# Side-chain edits in a minibinder against dephospho-CoA kinase

The target was dephospho-CoA kinase from Bacillota, the enzyme that completes coenzyme A biosynthesis. The binding site spanned several helices and loops, mixing hydrophobic patches with charged residues. All structures and outcomes here came from computational prediction, with no affinity measured.

Target sequence: MFKLPKKKIIGITGTMGSGKSQVGKILSEQYSVLDCDRVNAELLLPNRKGFEELKERKLIKIDEDGYLDKKQLSFDMFQDKMIKKEVENILHPLIFQEMNAWIENQKDGLVFIEMPLLFEIGAQDHFDSIWCVVTKRNIALERLTKYRHIDTQEAMKRITKQMSEEKKASLSDVVIYNNGTLKELKQTIAQMVEREKSWS

Starting minibinder, 83 residues: EELTDDEKFLLKQFSSIPEIRKKFLGGGGEPTKEDLKKFIKYFLENKEDFEEELSILYYLNLFGSFEDQDDFVDYLNDIAESD

Predicted starting complex, target first:
Amino acid sequence: MFKLPKKKIIGITGTMGSGKSQVGKILSEQYSVLDCDRVNAELLLPNRKGFEELKERKLIKIDEDGYLDKKQLSFDMFQDKMIKKEVENILHPLIFQEMNAWIENQKDGLVFIEMPLLFEIGAQDHFDSIWCVVTKRNIALERLTKYRHIDTQEAMKRITKQMSEEKKASLSDVVIYNNGTLKELKQTIAQMVEREKSWS
Amino acid sequence: EELTDDEKFLLKQFSSIPEIRKKFLGGGGEPTKEDLKKFIKYFLENKEDFEEELSILYYLNLFGSFEDQDDFVDYLNDIAESD
Repeated sequence: MFKLPKKKIIGITGTMGSGKSQVGKILSEQYSVLDCDRVNAELLLPNRKGFEELKERKLIKIDEDGYLDKKQLSFDMFQDKMIKKEVENILHPLIFQEMNAWIENQKDGLVFIEMPLLFEIGAQDHFDSIWCVVTKRNIALERLTKYRHIDTQEAMKRITKQMSEEKKASLSDVVIYNNGTLKELKQTIAQMVEREKSWS
Repeated sequence: EELTDDEKFLLKQFSSIPEIRKKFLGGGGEPTKEDLKKFIKYFLENKEDFEEELSILYYLNLFGSFEDQDDFVDYLNDIAESD
């Protein structure tokens, strides 16, 4: 019998509200799961690497208690794509550093990383397998016929949005459909975990 | 009734997004609580268009502790459905 000595790193992504966090909760009963959004939040605490880098670059304001003025930063990022990009170019490498350190500290041969914007930030190469959680909705003909009076630009936007979700699923190694009961979701997750453990 | 401090902040944030301003505000006037409810409903119905904005609001931890992103979405839904 031949076993690989290296950890298998599974990325979990999906749109907000797809049930990605529910998948993570189920997995955490038996496996190590890291939430990258929480890593982000922790990097922005006083004296943490994200806070200090942003402060050095003069991208943040600091309140009288020494904390990041989160509301001002949020407003600046929404208003100015250049500020958003600068902040993200600082935070993304730091998130990967924290992720890699966390992975090295896990004893399990199979670890899971929740990263909602996995494809948007181009993180695919960090993972051995990518799971996309989708709440399958039949937005096909029934919804399009309901909106058939919308103009061409709106119709094209909806078609592009649908294709983007299909693109994410096609780029993923596993698609988790969260369309049923919690019991059904647990069964699906168990099946996909067994597939990941077999020589794939 | 009266907007909470968090609701005032959300109203300001959503009002700053050009697509929302064009679609709902029509070219002036100060946004209201009813506008906030409309913005949130639109936001949640089109989450794929606004995932980065939702993620920024979530990971900056602006509104206290949420267990996960779904709790944050539930918080937004509660505002949109309040009457």

Initially, binder helix 1 lay against target Lys71, Ser74 and Phe75, helix 3 reached from target Met16 to Phe78, and helix 4 met target Met16 and Asp37. Each mutant was made from, and compared with, the best design so far, called the working design.

## 1. Mutant Q69E

Q69E left predicted binding essentially unchanged and was not kept. Binder Gln69 had hydrogen-bonded to target Asp37. Glutamate preserved the packing against target Met16 and formed a salt bridge with Lys20, but placed its negative charge near Asp37. Attraction and repulsion may have cancelled.

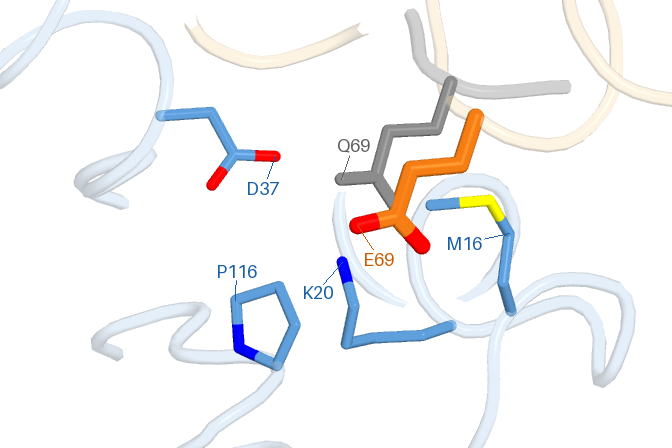
Q69E, with the old side chain gray, the new one orange, and target Met16, Lys20, Asp37 and Pro116 blue. Each close-up shows one of several predicted models, with close polar atoms joined by dashes; the text counts only contacts that most of the models share.

## 2. Mutant F14L, Q69E

Pairing F14L with Q69E made little difference to predicted affinity, so the starting design remained in place. Neither phenylalanine nor leucine at binder position 14 touched the target consistently, and Glu69 again traded a hydrogen bond for opposing charge interactions with target Lys20 and Asp37.

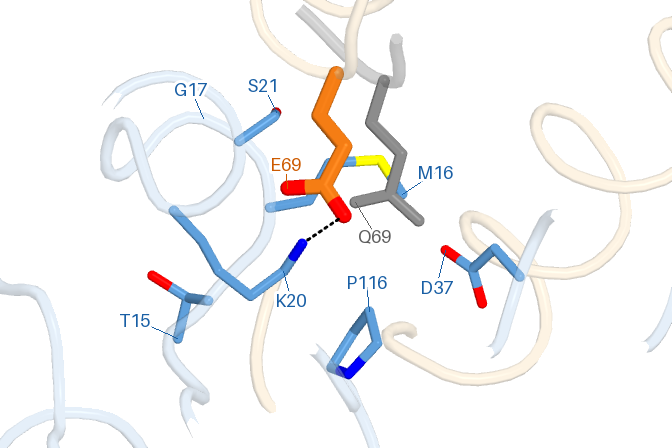
Q69E among target Met16, Lys20, Ser21 and Asp37.

## 3. Mutant E48T, D70N

E48T and D70N together were predicted to destabilize the complex and were dropped. Binder Glu48 had only grazed the target around Lys161, as had Asp70 around Gly17. The mutant could not be placed reliably. Both edits removed negative charge, but such marginal contacts did not explain the result.

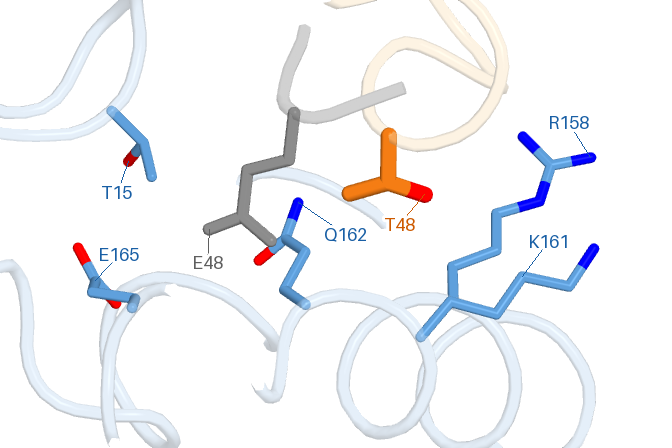
E48T with target Thr15, Arg158, Lys161 and Glu165.

## 4. Mutant L60F

With L60F, predicted affinity stayed about level, and the edit was not retained. Binder Leu60 had touched target Ser74 and made a backbone hydrogen bond to Lys70. Phenylalanine reached a hydrophobic pocket lined by target Leu44, Leu73, Met77 and Leu91. However, the backbone bond disappeared, as did one from binder Gln13 to the backbone of target Phe75, perhaps offsetting the added packing.

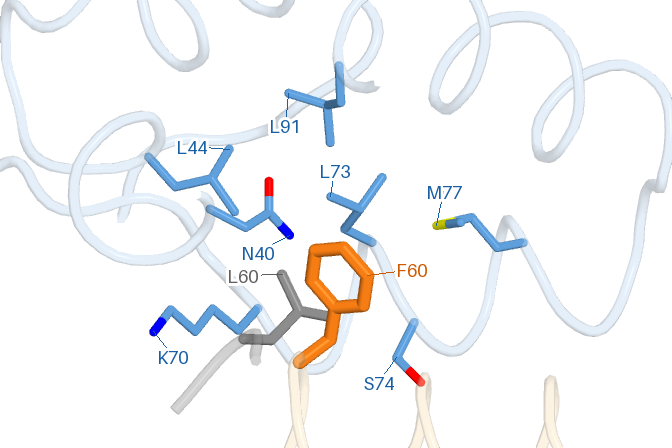
L60F among target Leu44, Leu73, Ser74, Met77 and Leu91.

## 5. Mutant Q13T, L60F, N61G

The combination of Q13T, L60F and N61G improved predicted binding and became the working design. Binder Thr13 gave up glutamine's hydrogen bonds to target Ser74 and Phe75 and rested against Phe78. Binder Phe60 occupied the hydrophobic pocket, now reaching target Val87, while Gly61 made only glancing contact. Binder Phe63 also gained packing against target Ala41.

Because L60F alone had been neutral, one or both of the smaller residues probably contributed, perhaps by letting the ring settle. Their effects could not be separated.

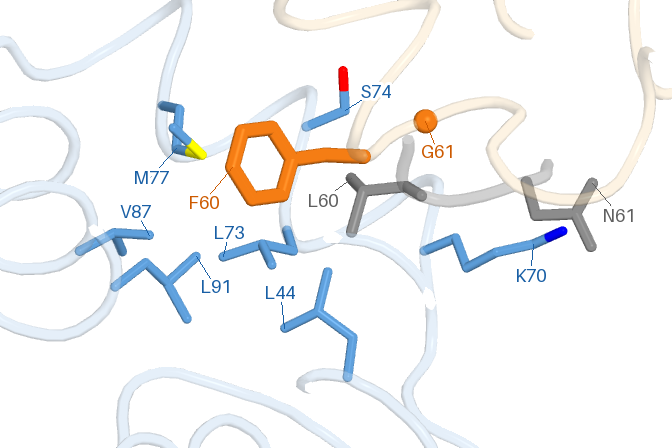
L60F and N61G with target Leu44, Lys70, Ser74, Met77, Val87 and Leu91.

## 6. Mutant Y59K

Y59K produced a large increase in predicted affinity and was carried forward. Binder Tyr59 had packed against and hydrogen-bonded to target Asp37 and Asn40, whereas lysine simply lay against Asp37. A flexible, positive side chain plausibly suited this acidic neighbour better than a bulky ring.

Other adjustments may have helped. Binder Thr13 and Phe14 gained contact with target Phe75 and Phe78, respectively. Binder Glu51 bonded to the backbone of target Met16 and moved clear of Glu120, although it lost its salt bridge with target Lys168.

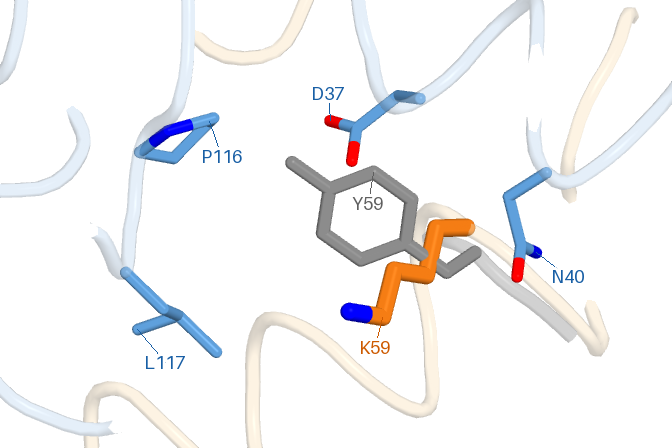
Y59K beside target Asp37, Asn40, Pro116 and Leu117.

## 7. Mutant K12Y, E53D, L57I

K12Y, E53D and L57I greatly reduced predicted binding and were discarded. Binder Lys12 had covered target Phe75, while binder Glu53 and Leu57 had covered target Phe78. The mutant adopted a different pose: Tyr12 met target Ala41 and Leu45, Asp53 paired with target Lys71, and Ile57 had no lasting partner. Disturbing the packing around both target rings was a likely cause, though no single edit could be blamed.

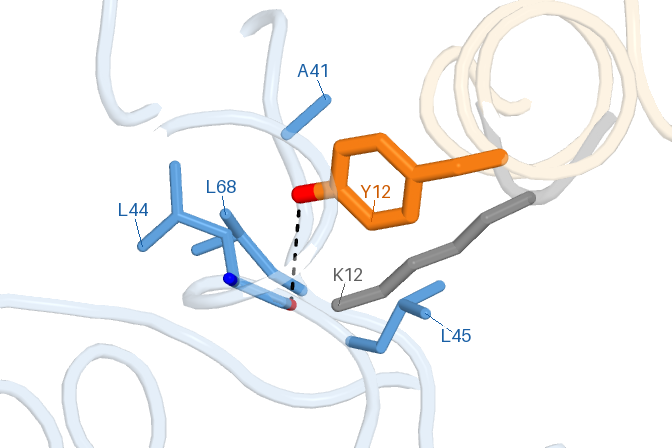
K12Y near target Ala41, Leu44, Leu45 and Leu68, with the old binder superimposed on the new pose.

## 8. Mutant F60E

F60E was predicted to destabilize the complex severely, so phenylalanine stayed. Glutamate hydrogen-bonded to target Asn40 and still touched Ser74 and Met77, but lost the ring's contacts with target Leu44, Leu73 and Leu91. The backbone bond from binder Gly61 to target Ser74 also vanished. A new polar bond apparently could not repay the cost of bringing a charge to a hydrophobic pocket and leaving it underfilled.

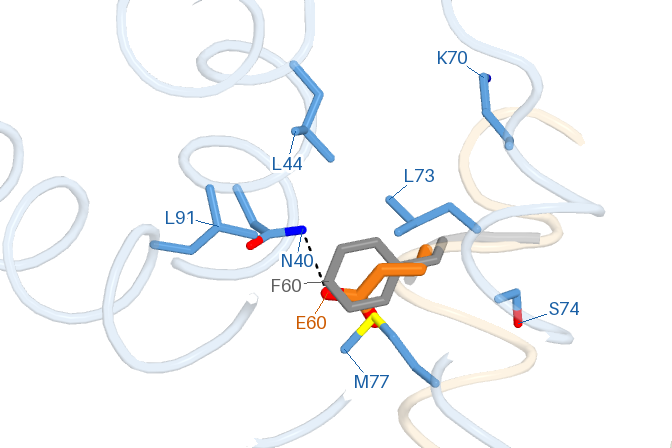
F60E among target Asn40, Leu44, Leu73, Met77 and Leu91.

## 9. Mutant E53M, F60S

After E53M and F60S, predicted affinity decreased sharply, and neither edit was kept. Binder Glu53 had rested on target Phe78, and binder Phe60 had filled the pocket. No dependable pose emerged for the mutant. Serine was probably too small and polar to replace the ring, although E53M may also have contributed.

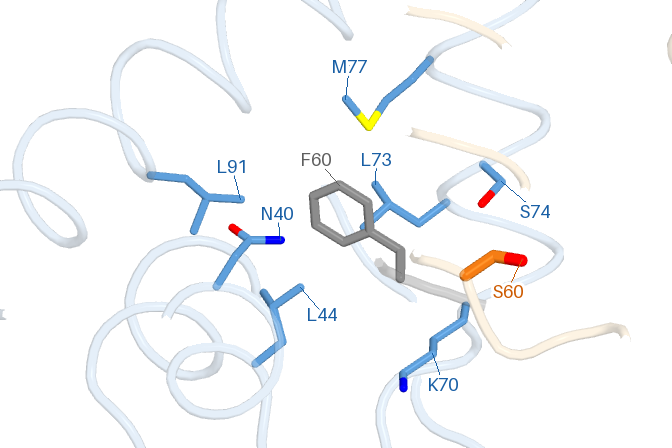
F60S with target Leu44, Leu73, Ser74, Met77 and Leu91.

## 10. Mutant S55M, Q69E

S55M with Q69E was predicted to stabilize the complex, and both entered the working design. Binder Ser55 had touched only target Leu117, whereas methionine extended across the nonpolar patch of Met16, Pro116 and Leu117. Binder Glu69 exchanged hydrogen bonds with target Lys20 and Asp37 for a salt bridge to the former and likely repulsion from the latter. Methionine seemed the likelier source of the gain, since Q69E alone had been neutral, albeit in an earlier background.

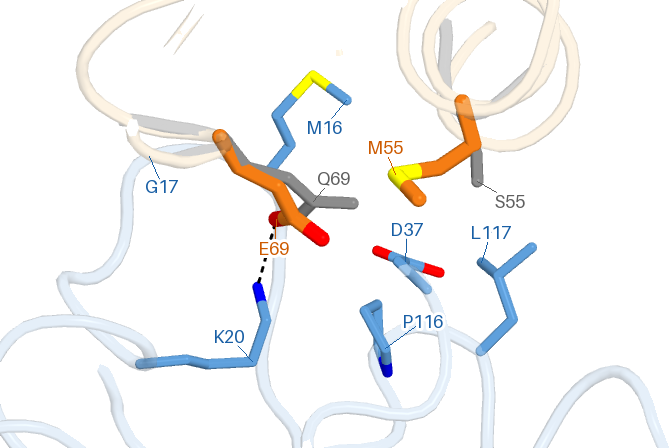
S55M and Q69E with target Met16, Lys20, Asp37, Pro116 and Leu117.

## 11. Mutant E45L, Y58I, D70T

Introducing E45L, Y58I and D70T lowered predicted affinity substantially, and the mutant was set aside. Binder positions 45 and 58 had at most faint target contacts before or after, while Thr70 lost aspartate's packing against target Gly17. The pose shifted, and binder helix 1 lost contacts with target Phe75 and Phe78. The edits may therefore have acted indirectly, through the binder's overall seating.

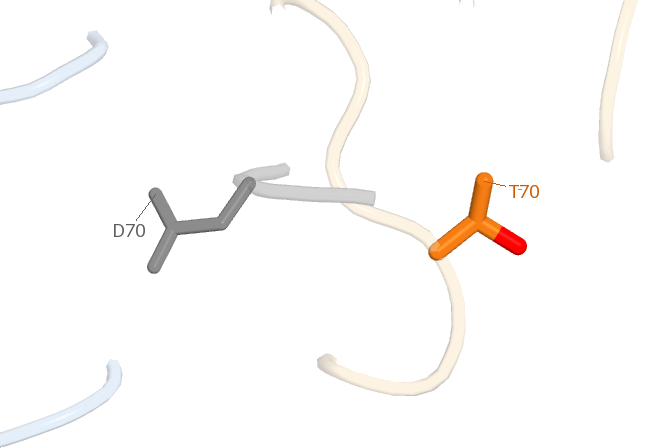
D70T, with the old binder overlaid on the new pose and no target residue near enough to draw.

## 12. Mutant T13I, I56V, F60S

With T13I, I56V and F60S, predicted binding was greatly reduced, and the working design stood. The mutant's placement was too uncertain to assign contacts. All three original residues had been well engaged: Thr13 with target Phe75 and Phe78, Ile56 with target Ser74, Met77, Phe78 and Lys84, and Phe60 with the pocket. The result again fitted a need for hydrophobic bulk at position 60, without isolating it.

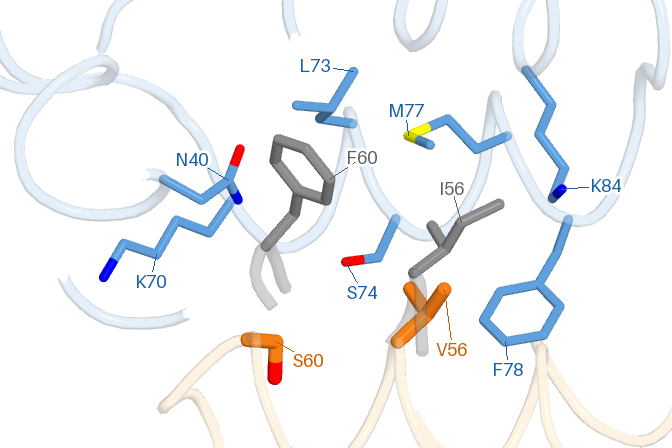
I56V and F60S with target Leu73, Ser74, Met77, Phe78 and Lys84.

## 13. Mutant F63N

F63N caused a large decrease in predicted affinity and was rejected. From a binder loop, Phe63 had packed against target Asp37 and Ala41 and made a backbone hydrogen bond to Lys70. Asparagine merely brushed target Lys70 and Lys71, and binder Phe9, Ser16 and Phe43 lost packing elsewhere. The ring probably anchored the loop in a way that a small amide could not.

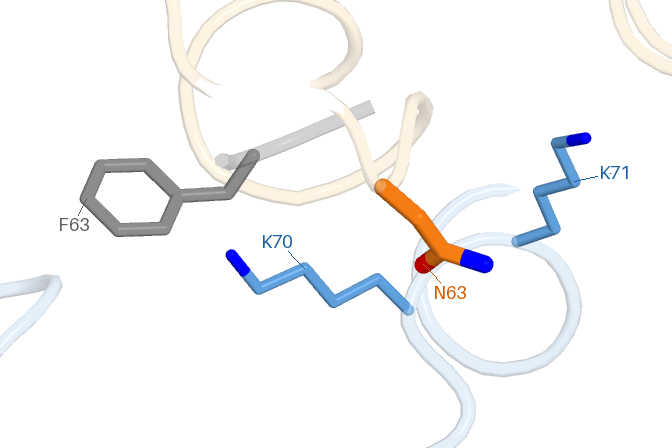
F63N near target Lys70 and Lys71, with the old binder aligned to the new pose.

## 14. Mutant S16Q, E51Y

Together, S16Q and E51Y reduced predicted binding and were not adopted. Binder Gln16 touched target Phe75 as serine had. Binder Tyr51 preserved packing against target Thr15, Met16 and Leu117 and hydrogen-bonded to Lys20, but lacked glutamate's salt bridge to target Lys168 and its bond to the Met16 backbone. Those losses may have outweighed relief from repulsion by target Glu120, though S16Q could not be excluded.

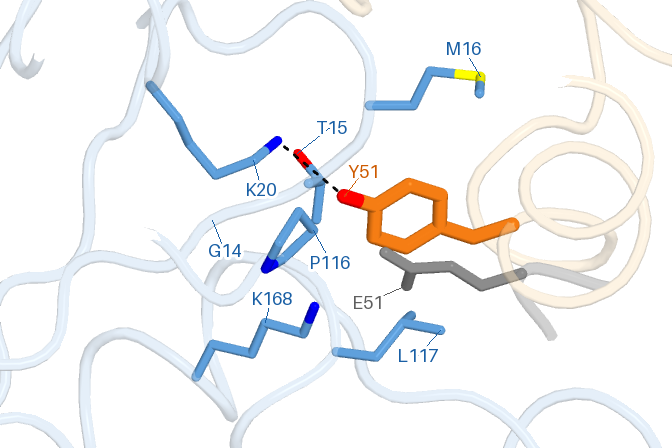
E51Y among target Thr15, Met16, Lys20, Leu117 and Lys168.

## 15. Mutant M55Y

M55Y was predicted to destabilize the complex, so methionine remained. Tyrosine met the same target residues, Met16, Pro116 and Leu117, but neighbouring binder Ile56 lost contact with target Phe78. The patch may have suited a flexible hydrophobic chain, longer than serine yet easier to accommodate than a rigid ring.

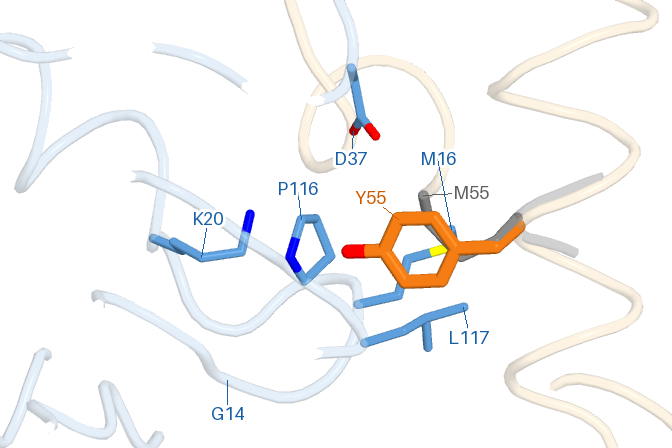
M55Y beside target Met16, Lys20, Pro116 and Leu117.

## 16. Mutant S16W, F63R, D70T

Combining S16W, F63R and D70T decreased predicted affinity steeply, and none was retained. Binder Trp16 stayed against target Phe75, while Thr70 lost contact with target Gly17. Binder Arg63 kept the backbone bond to target Lys70, but gave up the ring's packing and approached the similarly charged target Arg38. This echoed the loss of the ring in F63N, although D70T had also appeared in an unfavorable combination before.

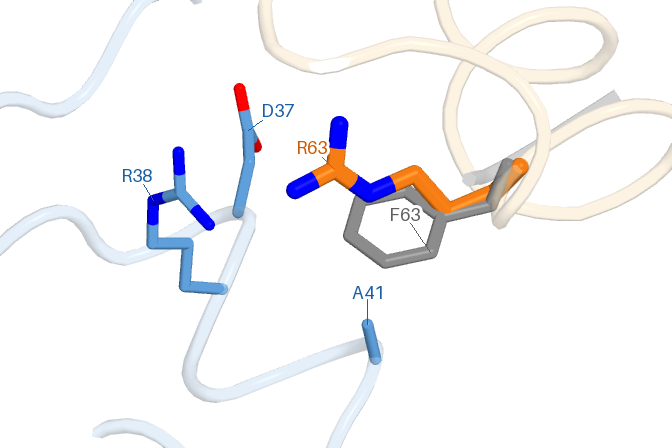
F63R with target Asp37, Arg38 and Ala41.

## 17. Mutant T13M

Following T13M, predicted binding was reduced, and threonine was kept. Methionine maintained contact with target Phe75 and Phe78 and added Ser74. However, binder Phe9 lost its contact with target Ser74, and binder Phe14 and Phe43 lost theirs with target Phe78. The longer side chain may have crowded out its neighbours.

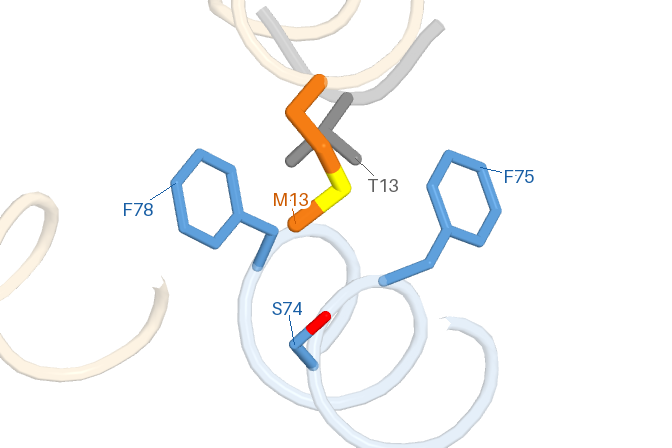
T13M against target Ser74, Phe75 and Phe78.

## The final design

The best design overall was mutant 10, which carried Q13T, S55M, Y59K, L60F, N61G and Q69E. Its predicted binding was greatly improved over the start, and its interface was modelled with confidence.

Final sequence: EELTDDEKFLLKTFSSIPEIRKKFLGGGGEPTKEDLKKFIKYFLENKEDFEEELMILYKFGLFGSFEDEDDFVDYLNDIAESD

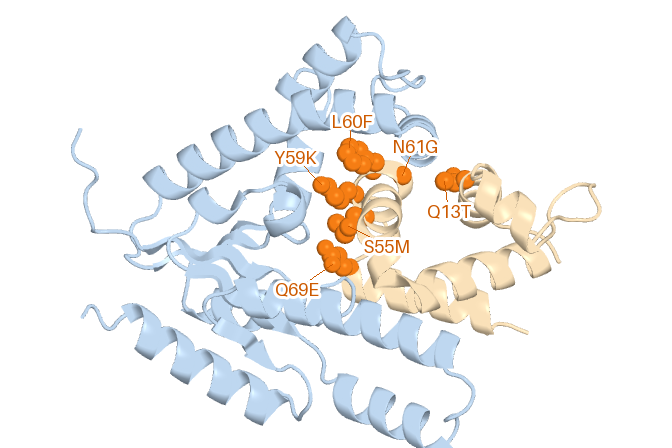
The final complex, with the target pale blue, the binder pale orange and side chains differing from the start as orange spheres.

## What the target wanted from a binder

The predictions favored hydrophobic anchors along binder helix 3 and the following loop. Position 60 needed a sizeable nonpolar residue, with phenylalanine reaching target Leu44, Leu73, Met77 and Leu91, although on its own it only matched leucine. Phenylalanine was preferred at 63, against target Ala41, and flexible methionine at 55, against target Met16, Pro116 and Leu117. Compact threonine at 13 appeared to leave room for binder Phe14 and Phe43 to join Ile56 and Leu57 around target Phe78.

Among charged residues, the clearest predicted preference was lysine at binder position 59, which formed a salt bridge with target Asp37 in the final model. Glutamate at 51, facing target Lys168, had more tentative support, while position 69 tolerated glutamine or glutamate.

The predictions disfavored polar or charged replacements at binder positions 60 and 63, tyrosine at 55, methionine at 13, and combinations that disturbed the packing around target Phe75 and Phe78. A new local contact did not ensure higher predicted affinity, particularly when neighbouring residues lost theirs.